# Substitutions in a minibinder against a Brevibacterium SRPBCC family protein

The starting design is a 67-residue minibinder that lays its second helix against an SRPBCC family protein from an unclassified Brevibacterium. All structures and binding outcomes here are computed predictions, not assay results.

Target sequence: MTTTEEFPDFVYVTYIRATPQQVWDALTDPEITQRYWDGVAVVSDWQVGSSWAHHKGGPDGKADVWGKILETDPPRKLVFTFQPIDQDLEDEGSIASYLIEQSGEVVKLTVTHTNFADAGLHTGISKGWPAVLAGLKSYLETGQALPDDSWDMAVR

Starting design: SREEALRELEEFYELKHRGERSIREEAERLIEAGGDPEEVERSYSSELFFMERMLSRREERILERLQ

The predicted pose of the binder on its target:
Amino acid sequence: MTTTEEFPDFVYVTYIRATPQQVWDALTDPEITQRYWDGVAVVSDWQVGSSWAHHKGGPDGKADVWGKILETDPPRKLVFTFQPIDQDLEDEGSIASYLIEQSGEVVKLTVTHTNFADAGLHTGISKGWPAVLAGLKSYLETGQALPDDSWDMAVR
Amino acid sequence: SREEALRELEEFYELKHRGERSIREEAERLIEAGGDPEEVERSYSSELFFMERMLSRREERILERLQ
């Protein structure tokens, strides 16, 4: 695996009052992702070698990003490639991962994203993850995602 | 209300246009500073793609309230 030395790796750690399975399901179930991920349904069979895609506005919507599952160990770890839908799945994409670790009633979720092809991908993806993950935490802990204001702030 | 939706739409377009301009201006500065135009354009397109992605559902929801 090669990372570009020109763009720093993205690492984000958050703590969530939830079980590992609840966090896993919220990251992989298209019905749940829609509730906190600005209407995105994440669709995959979650098998190594399979694709996954983000469908805007629900599972029947247009896909705009996709990738390939590289590693899975539910409910603890998922590693996948990530690129715009117009890039061939066999091309080198950036690499994202979830690591879900439990201590008592708390999950430590670590999201990493590496191997960015250009500065704009690094910037865009780095702005999006905190909004996604704050929405995820809010949803799991309160039943409600964050309002659109968080996305407005993310693009600033 | 309809009045609230129109105000939100104005605020949304102001946000969107500011974001687009900021990204474009940075790309122009990089080219002026000697950056490779092809690399800068690729970076510009990538950043714009993710900004628009983060805003796309809000525009749709506001417009639905006006129709």

At the centre of the interface, binder Phe50 sits among target Val65, Phe82, Leu121, Gly124 and Ile125. Further along the helix, binder arginines meet target Asp38, Asp64, Asp148 and Asp152. Residues below belong to the binder unless marked as the target's. Each mutant is built on and compared with the reference, the best design so far.

## 1. Phe49Leu, Arg53Tyr, Leu55Gln

Phe49 lies against target Asp64, Val65 and Pro84, Arg53 bonds to target His54 and Asp64, and Leu55 touches target Val155. Predicted binding is greatly reduced, and the binder cannot be placed reliably. Losing the salt bridge to target Asp64 may contribute.

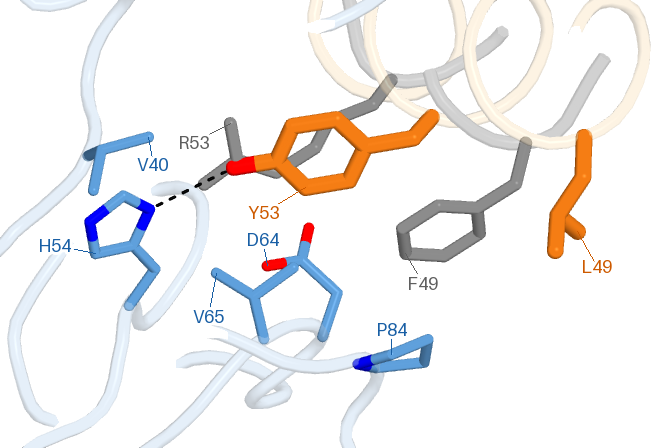
Arg53Tyr and Phe49Leu near target His54, Asp64 and Pro84, with old side chains gray, new ones orange and target residues blue. Each close-up shows one of several predicted models, with close polar atoms joined by dashes; the description keeps to bonds found in a majority of the models.

## 2. Ser46Asn, Arg57Ile

Ser46 hydrogen-bonds to target Asp118, and Arg57 rests on target Asp38. Predicted binding is improved, and this mutant becomes the reference. Asn46 keeps the hydrogen bond, while Ile57 reaches target Asp38 and Gly39. Arg42 gains a salt bridge to target Asp118 as Arg61 loses one to target Asp38. The added packing may help, though neither substitution is isolated.

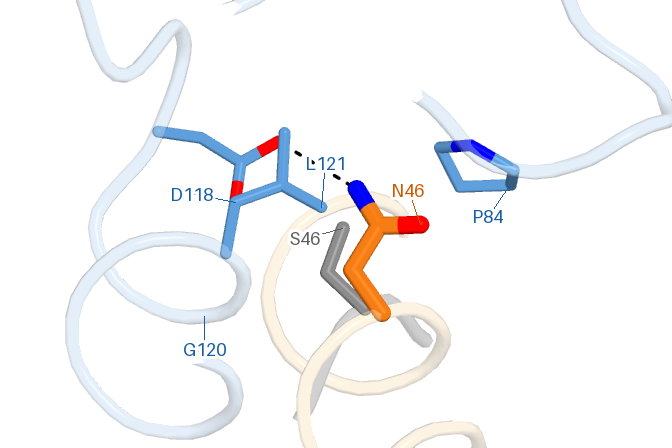
Ser46Asn beside target Asp118, Gly120 and Leu121.

## 3. Leu15Glu, Phe50Arg, Arg53Trp

Leu15 touches target Asp152 and Val155, Phe50 fills the central pocket, and Arg53 pairs with target Asp64. By the model, this mutant is far less likely to bind, with no dependable pose. Placing a charge in a hydrophobic pocket is one probable cost.

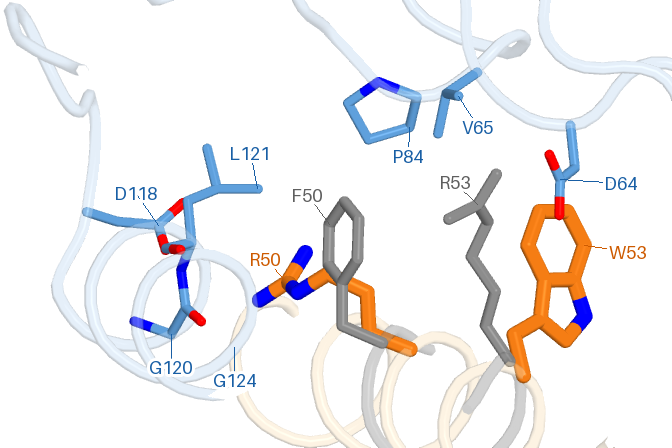
Arg53Trp and Phe50Arg overlaid on the reference pose, near target Asp64, Val65 and Leu121.

## 4. Phe49Tyr, Phe50Met

The adjacent phenylalanines share target Val65, with Phe50 also reaching target Phe82 and Ile125. Predicted binding is reduced. Tyr49 gains a hydrogen bond to the backbone of target Asp64, but Met50 retains only target Leu121 and Gly124. The new bond apparently cannot offset a less well filled pocket.

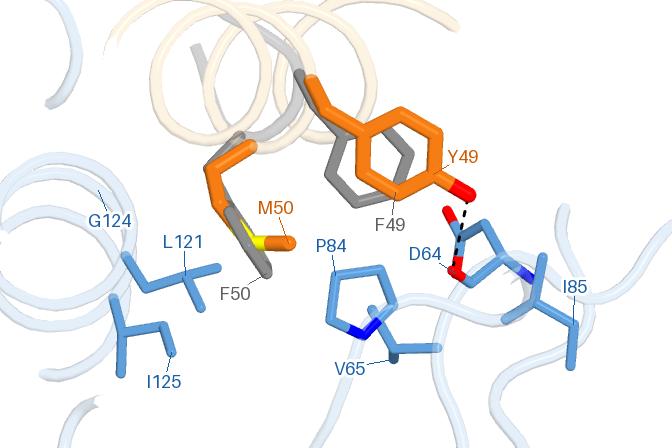
Phe50Met and Phe49Tyr among target Asp64, Val65, Leu121 and Gly124.

## 5. Ser22Arg, Glu26Lys, Arg58His

Ser22 and Glu26, on the first helix, make no lasting target contact, while Arg58 forms a salt bridge with target Asp152. The model finds this mutant more likely to bind, and all three substitutions are carried forward. Arg22 hydrogen-bonds to the backbone of target Val155, despite the like charge of nearby target Lys127. His58 hydrogen-bonds to target Asp152, and Lys26 stays unengaged. The new bonds may help, as may a more positive binder facing an acidic site.

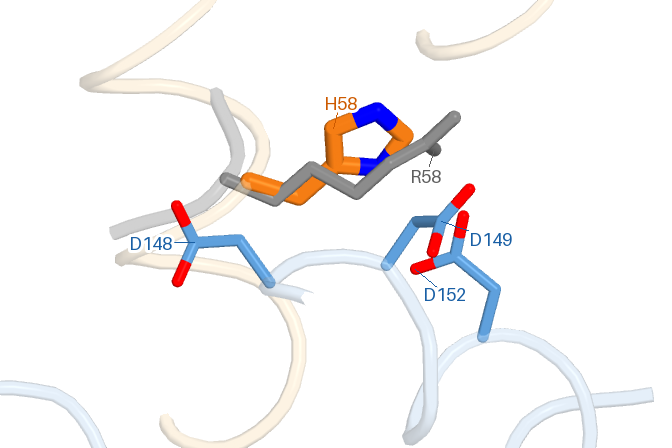
Arg58His beside target Asp148, Asp149 and Asp152.

## 6. Asn46Ala, Glu47Gln, Met51Phe

Asn46 bonds to target Asp118, Glu47 lies along target Gly120 and Thr123, and Met51 touches target Val155. Predicted binding is sharply reduced, leaving the pose uncertain. Alanine's inability to keep the side-chain hydrogen bond is one possible cause.

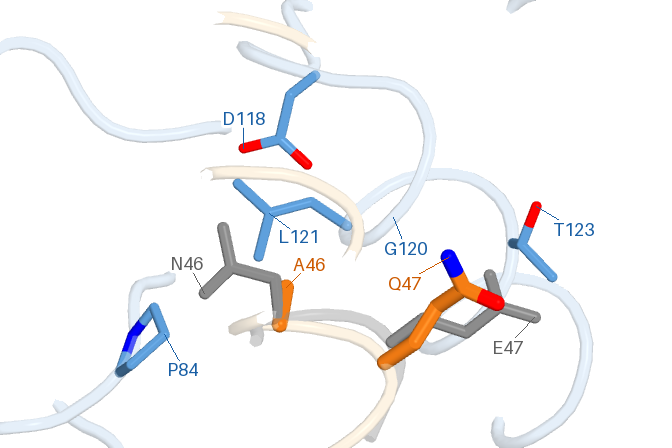
Asn46Ala and Glu47Gln overlaid on the reference pose, near target Asp118 and Thr123.

## 7. Glu47Ile, Phe49Gln, Ile57Phe

Glu47 contacts target Gly120 and Thr123, Phe49 covers target Val65 and Pro84, and Ile57 meets target Asp38 and Asp148. Binding becomes much less likely by the model, and no clear complex emerges. Polar glutamine may be a poor cover for that nonpolar patch.

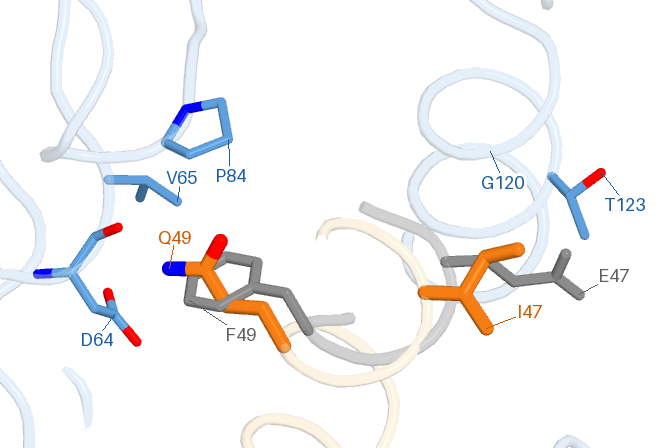
Glu47Ile and Phe49Gln overlaid on the reference pose, near target Val65, Pro84 and Thr123.

## 8. Phe50His, Leu55Asn, Ile57Met

Phe50 occupies the pocket, Leu55 touches target Asp152 and Val155, and Ile57 borders target Asp38. The result is a large reduction in predicted binding, without a trustworthy pose. Histidine keeps a ring but is perhaps too polar for the pocket.

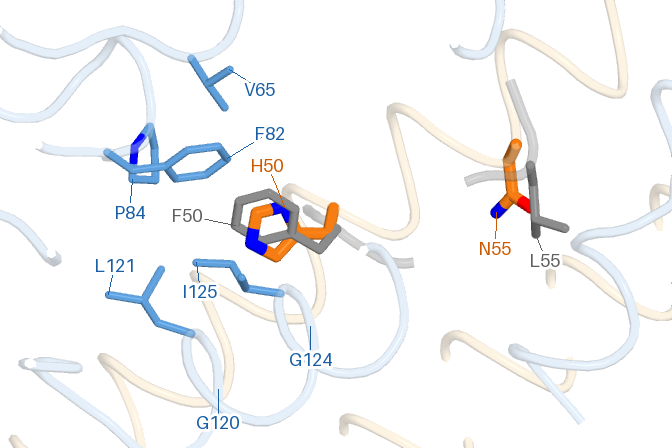
Phe50His and Leu55Asn overlaid on the reference pose, with target Val65, Phe82 and Ile125.

## 9. Arg22Tyr, Phe49Ser, His58Tyr

Arg22 and His58 hydrogen-bond to target Val155 and Asp152, respectively, and Phe49 rests on target Val65 and Pro84. Predicted binding is strongly reduced, and the placement is unresolved. Serine offers little packing surface, and the tyrosines may disturb both bonds.

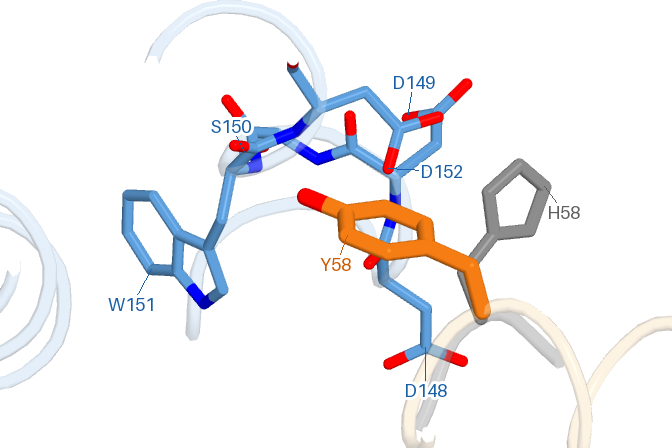
His58Tyr overlaid on the reference pose, near target Asp149, Trp151 and Asp152.

## 10. Asn46Phe, Arg61Lys

Asn46 hydrogen-bonds to target Asp118, and Arg61 pairs with target Asp148. This mutant is less likely to bind, by the model. Phe46 adds contact with target Pro84 but loses the hydrogen bond, Lys61 only grazes target Asp148, and Phe50 slips off target Val65. The extra packing seems not to repay these losses.

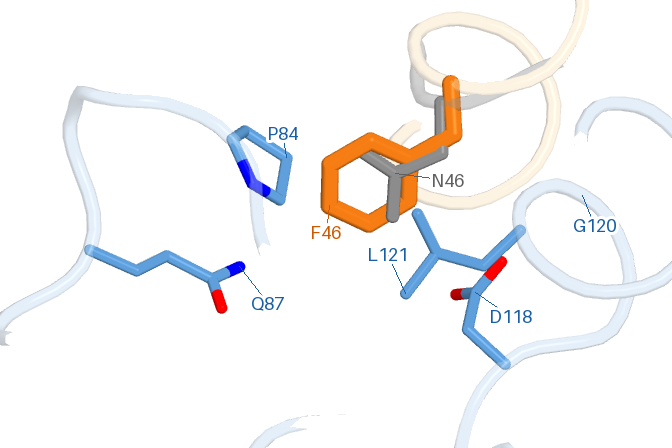
Asn46Phe among target Pro84, Gln87, Asp118 and Leu121.

## 11. Asn46Arg, Arg61Glu

The same two residues, linked to target Asp118 and Asp148, now change charge. Predicted binding is greatly reduced, with no reliable pose. Glu61 would probably repel target Asp148, and arginine may be too long for position 46.

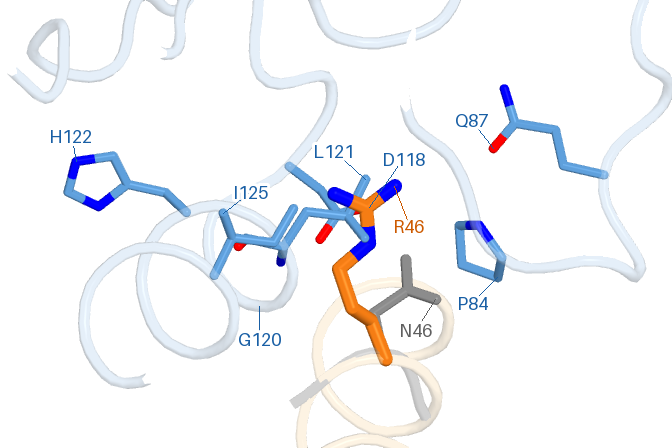
Asn46Arg overlaid on the reference pose, near target Gln87, Asp118 and Leu121.

## 12. Phe49Arg, Phe50Val, Ile57Arg

Both phenylalanines pack around target Val65, while Ile57 touches target Asp38 and Asp148. The model rates binding far less likely and cannot settle on a pose. Since the starting design accommodates Arg57, losing the aromatic pair is the likelier cause.

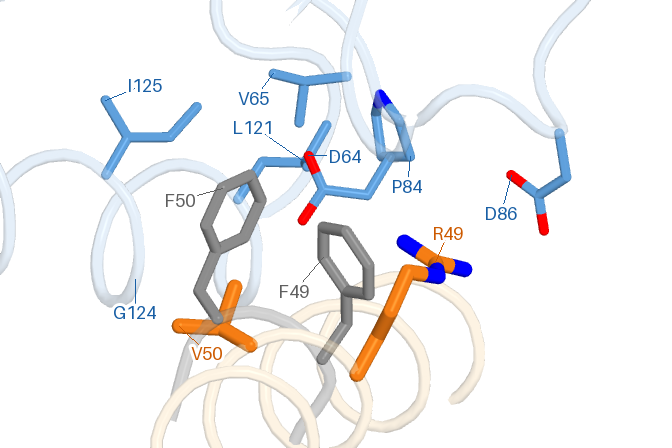
Phe50Val and Phe49Arg overlaid on the reference pose, near target Val65, Pro84 and Leu121.

## 13. Arg53Gln, Met54Ser, Ile57Lys

Arg53 bonds to target His54 and Asp64, Met54 lies against target Lys127 and Trp151, and Ile57 meets target Asp38 and Asp148. Predicted binding is much reduced. Gln53 holds target Asp64 by a hydrogen bond instead of a salt bridge, Ser54 scarcely reaches the surface, and Lys57 keeps only target Asp38. Phe12, Leu15 and Leu55 gain contact with target Trp151, apparently without compensating.

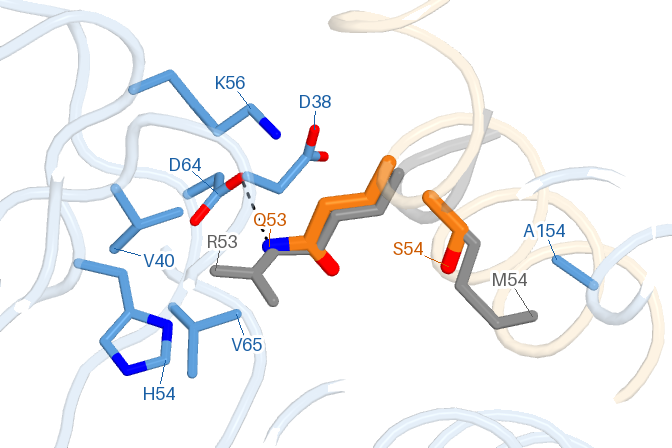
Arg53Gln and Met54Ser near target Asp38, His54, Asp64 and Ala154.

## 14. Phe50Thr, Ile57Arg, Arg61Val

Phe50 sits in the pocket, Ile57 touches target Asp38, and Arg61 pairs with target Asp148. Modelled binding is heavily reduced, and the interface is undefined. An underfilled pocket and a missing salt bridge could both contribute.

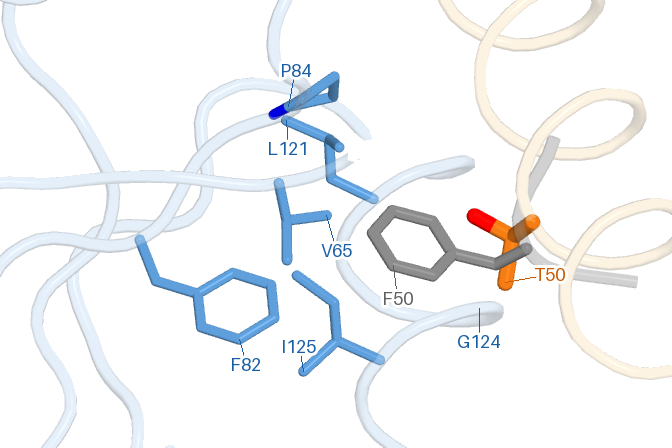
Phe50Thr overlaid on the reference pose, among target Val65, Phe82 and Ile125.

## 15. Met51Lys, Arg53Lys

Met51 touches target Val155, and Arg53 links target His54 and Asp64. By the model, the mutant is much less likely to bind and has no convincing pose. Lys53 keeps the charge but may miss arginine's bonding geometry, while Lys51 would put a charge against a nonpolar residue.

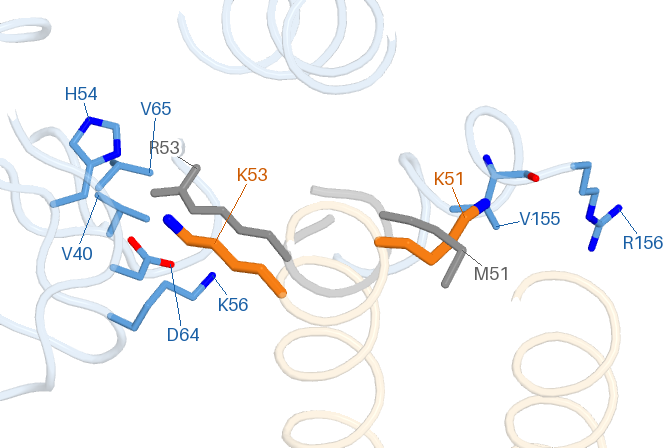
Arg53Lys and Met51Lys overlaid on the reference pose, near target His54, Asp64 and Val155.

## 16. Gly19Ala, Asn46His, Ile57Gly

Gly19 brushes target Val155, Asn46 bonds to target Asp118, and Ile57 contacts target Asp38 and Asp148. Predicted binding is improved, making this the new reference. His46 hydrogen-bonds to both target Gln87 and Asp118. The Gly57 backbone bonds to target Asp38, which also regains its salt bridge with Arg61, while Ala19 stays marginal. The richer polar network plausibly explains the gain, though no single substitution can be credited.

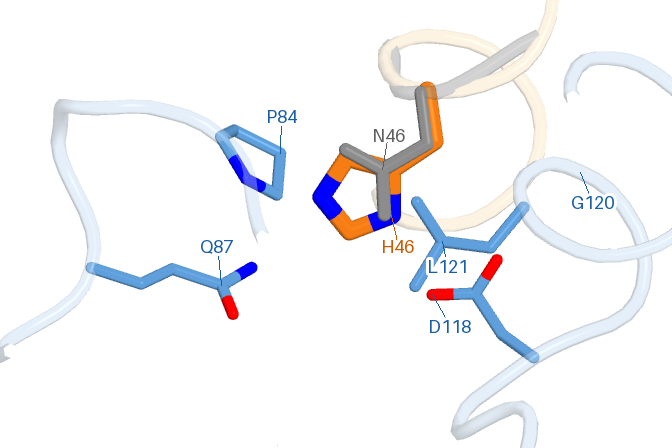
Asn46His beside target Gln87, Asp118 and Leu121.

## 17. Arg22Glu, Glu47Pro

Arg22 engages target Val155 and Arg156, and Glu47 lies on target Gly120 and Thr123. A large reduction in predicted binding follows, with no secure placement. Proline probably distorts the binding helix, and a glutamate side chain cannot donate arginine's hydrogen bond.

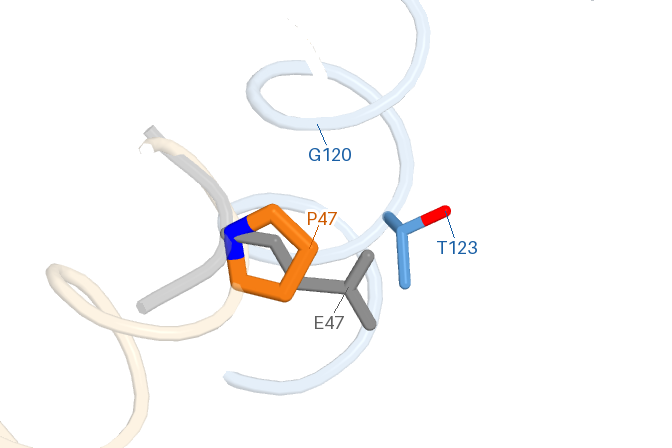
Glu47Pro overlaid on the reference pose, beside target Gly120 and Thr123.

## 18. Arg42Gln, Glu47Tyr, Arg53Tyr

Arg42 grazes target Asp118, Glu47 touches target Gly120 and Thr123, and Arg53 pairs with target Asp64. Predicted binding is greatly reduced. Gln42 remains peripheral, Tyr47 extends to target Gly124 and Lys127, and Tyr53 keeps the bond to target His54 while reaching target Val40 and Lys56. The lost salt bridge may matter, but the contacts do not fully explain so large a drop.

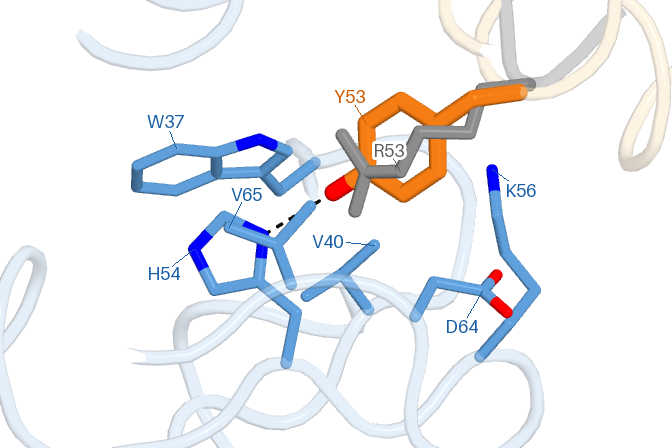
Arg53Tyr among target Val40, His54, Lys56 and Asp64.

## The final design and the target's preferences

Mutant 16 is the best design overall, with a confidently modelled interface and predicted binding greatly improved over the start. It carries Gly19Ala, Ser22Arg, Glu26Lys, Ser46His, Arg57Gly and Arg58His.

Final design: SREEALRELEEFYELKHRAERRIREKAERLIEAGGDPEEVERSYSHELFFMERMLSGHEERILERLQ

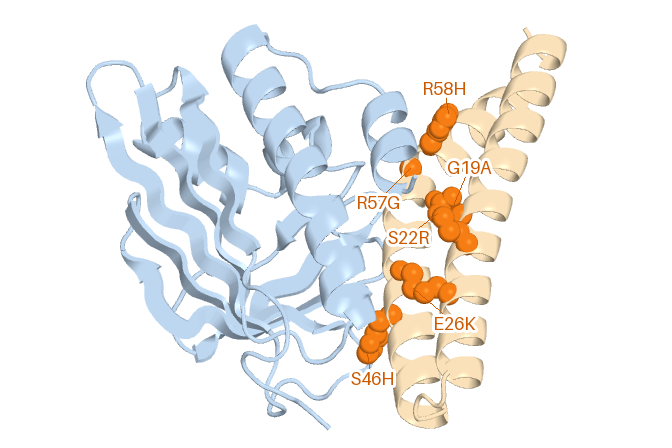
The final complex, with the target pale blue, the binder pale orange and side chains that differ from the start as orange spheres.

Because every mutant combines substitutions, preferences at single positions are inferences. The predictions favor a preserved core: Phe50 in the hydrophobic pocket, Phe49 over target Val65, and Arg53 linking target His54 and Asp64. Nonpolar Met51, Met54 and Leu55 support it around target Val155.

Around that core, they favor a medium-sized hydrogen-bonding residue at 46, such as histidine or asparagine, facing target Asp118. They also favor Arg22 at the backbone of target Val155, His58 at target Asp152, and Arg61 between target Asp38 and Asp148. Position 57 can do without a side chain. The predictions disfavor smaller or polar replacements for the phenylalanines, any tested replacement of Arg53, new acidic residues near the target's aspartates, and proline within the binding helix.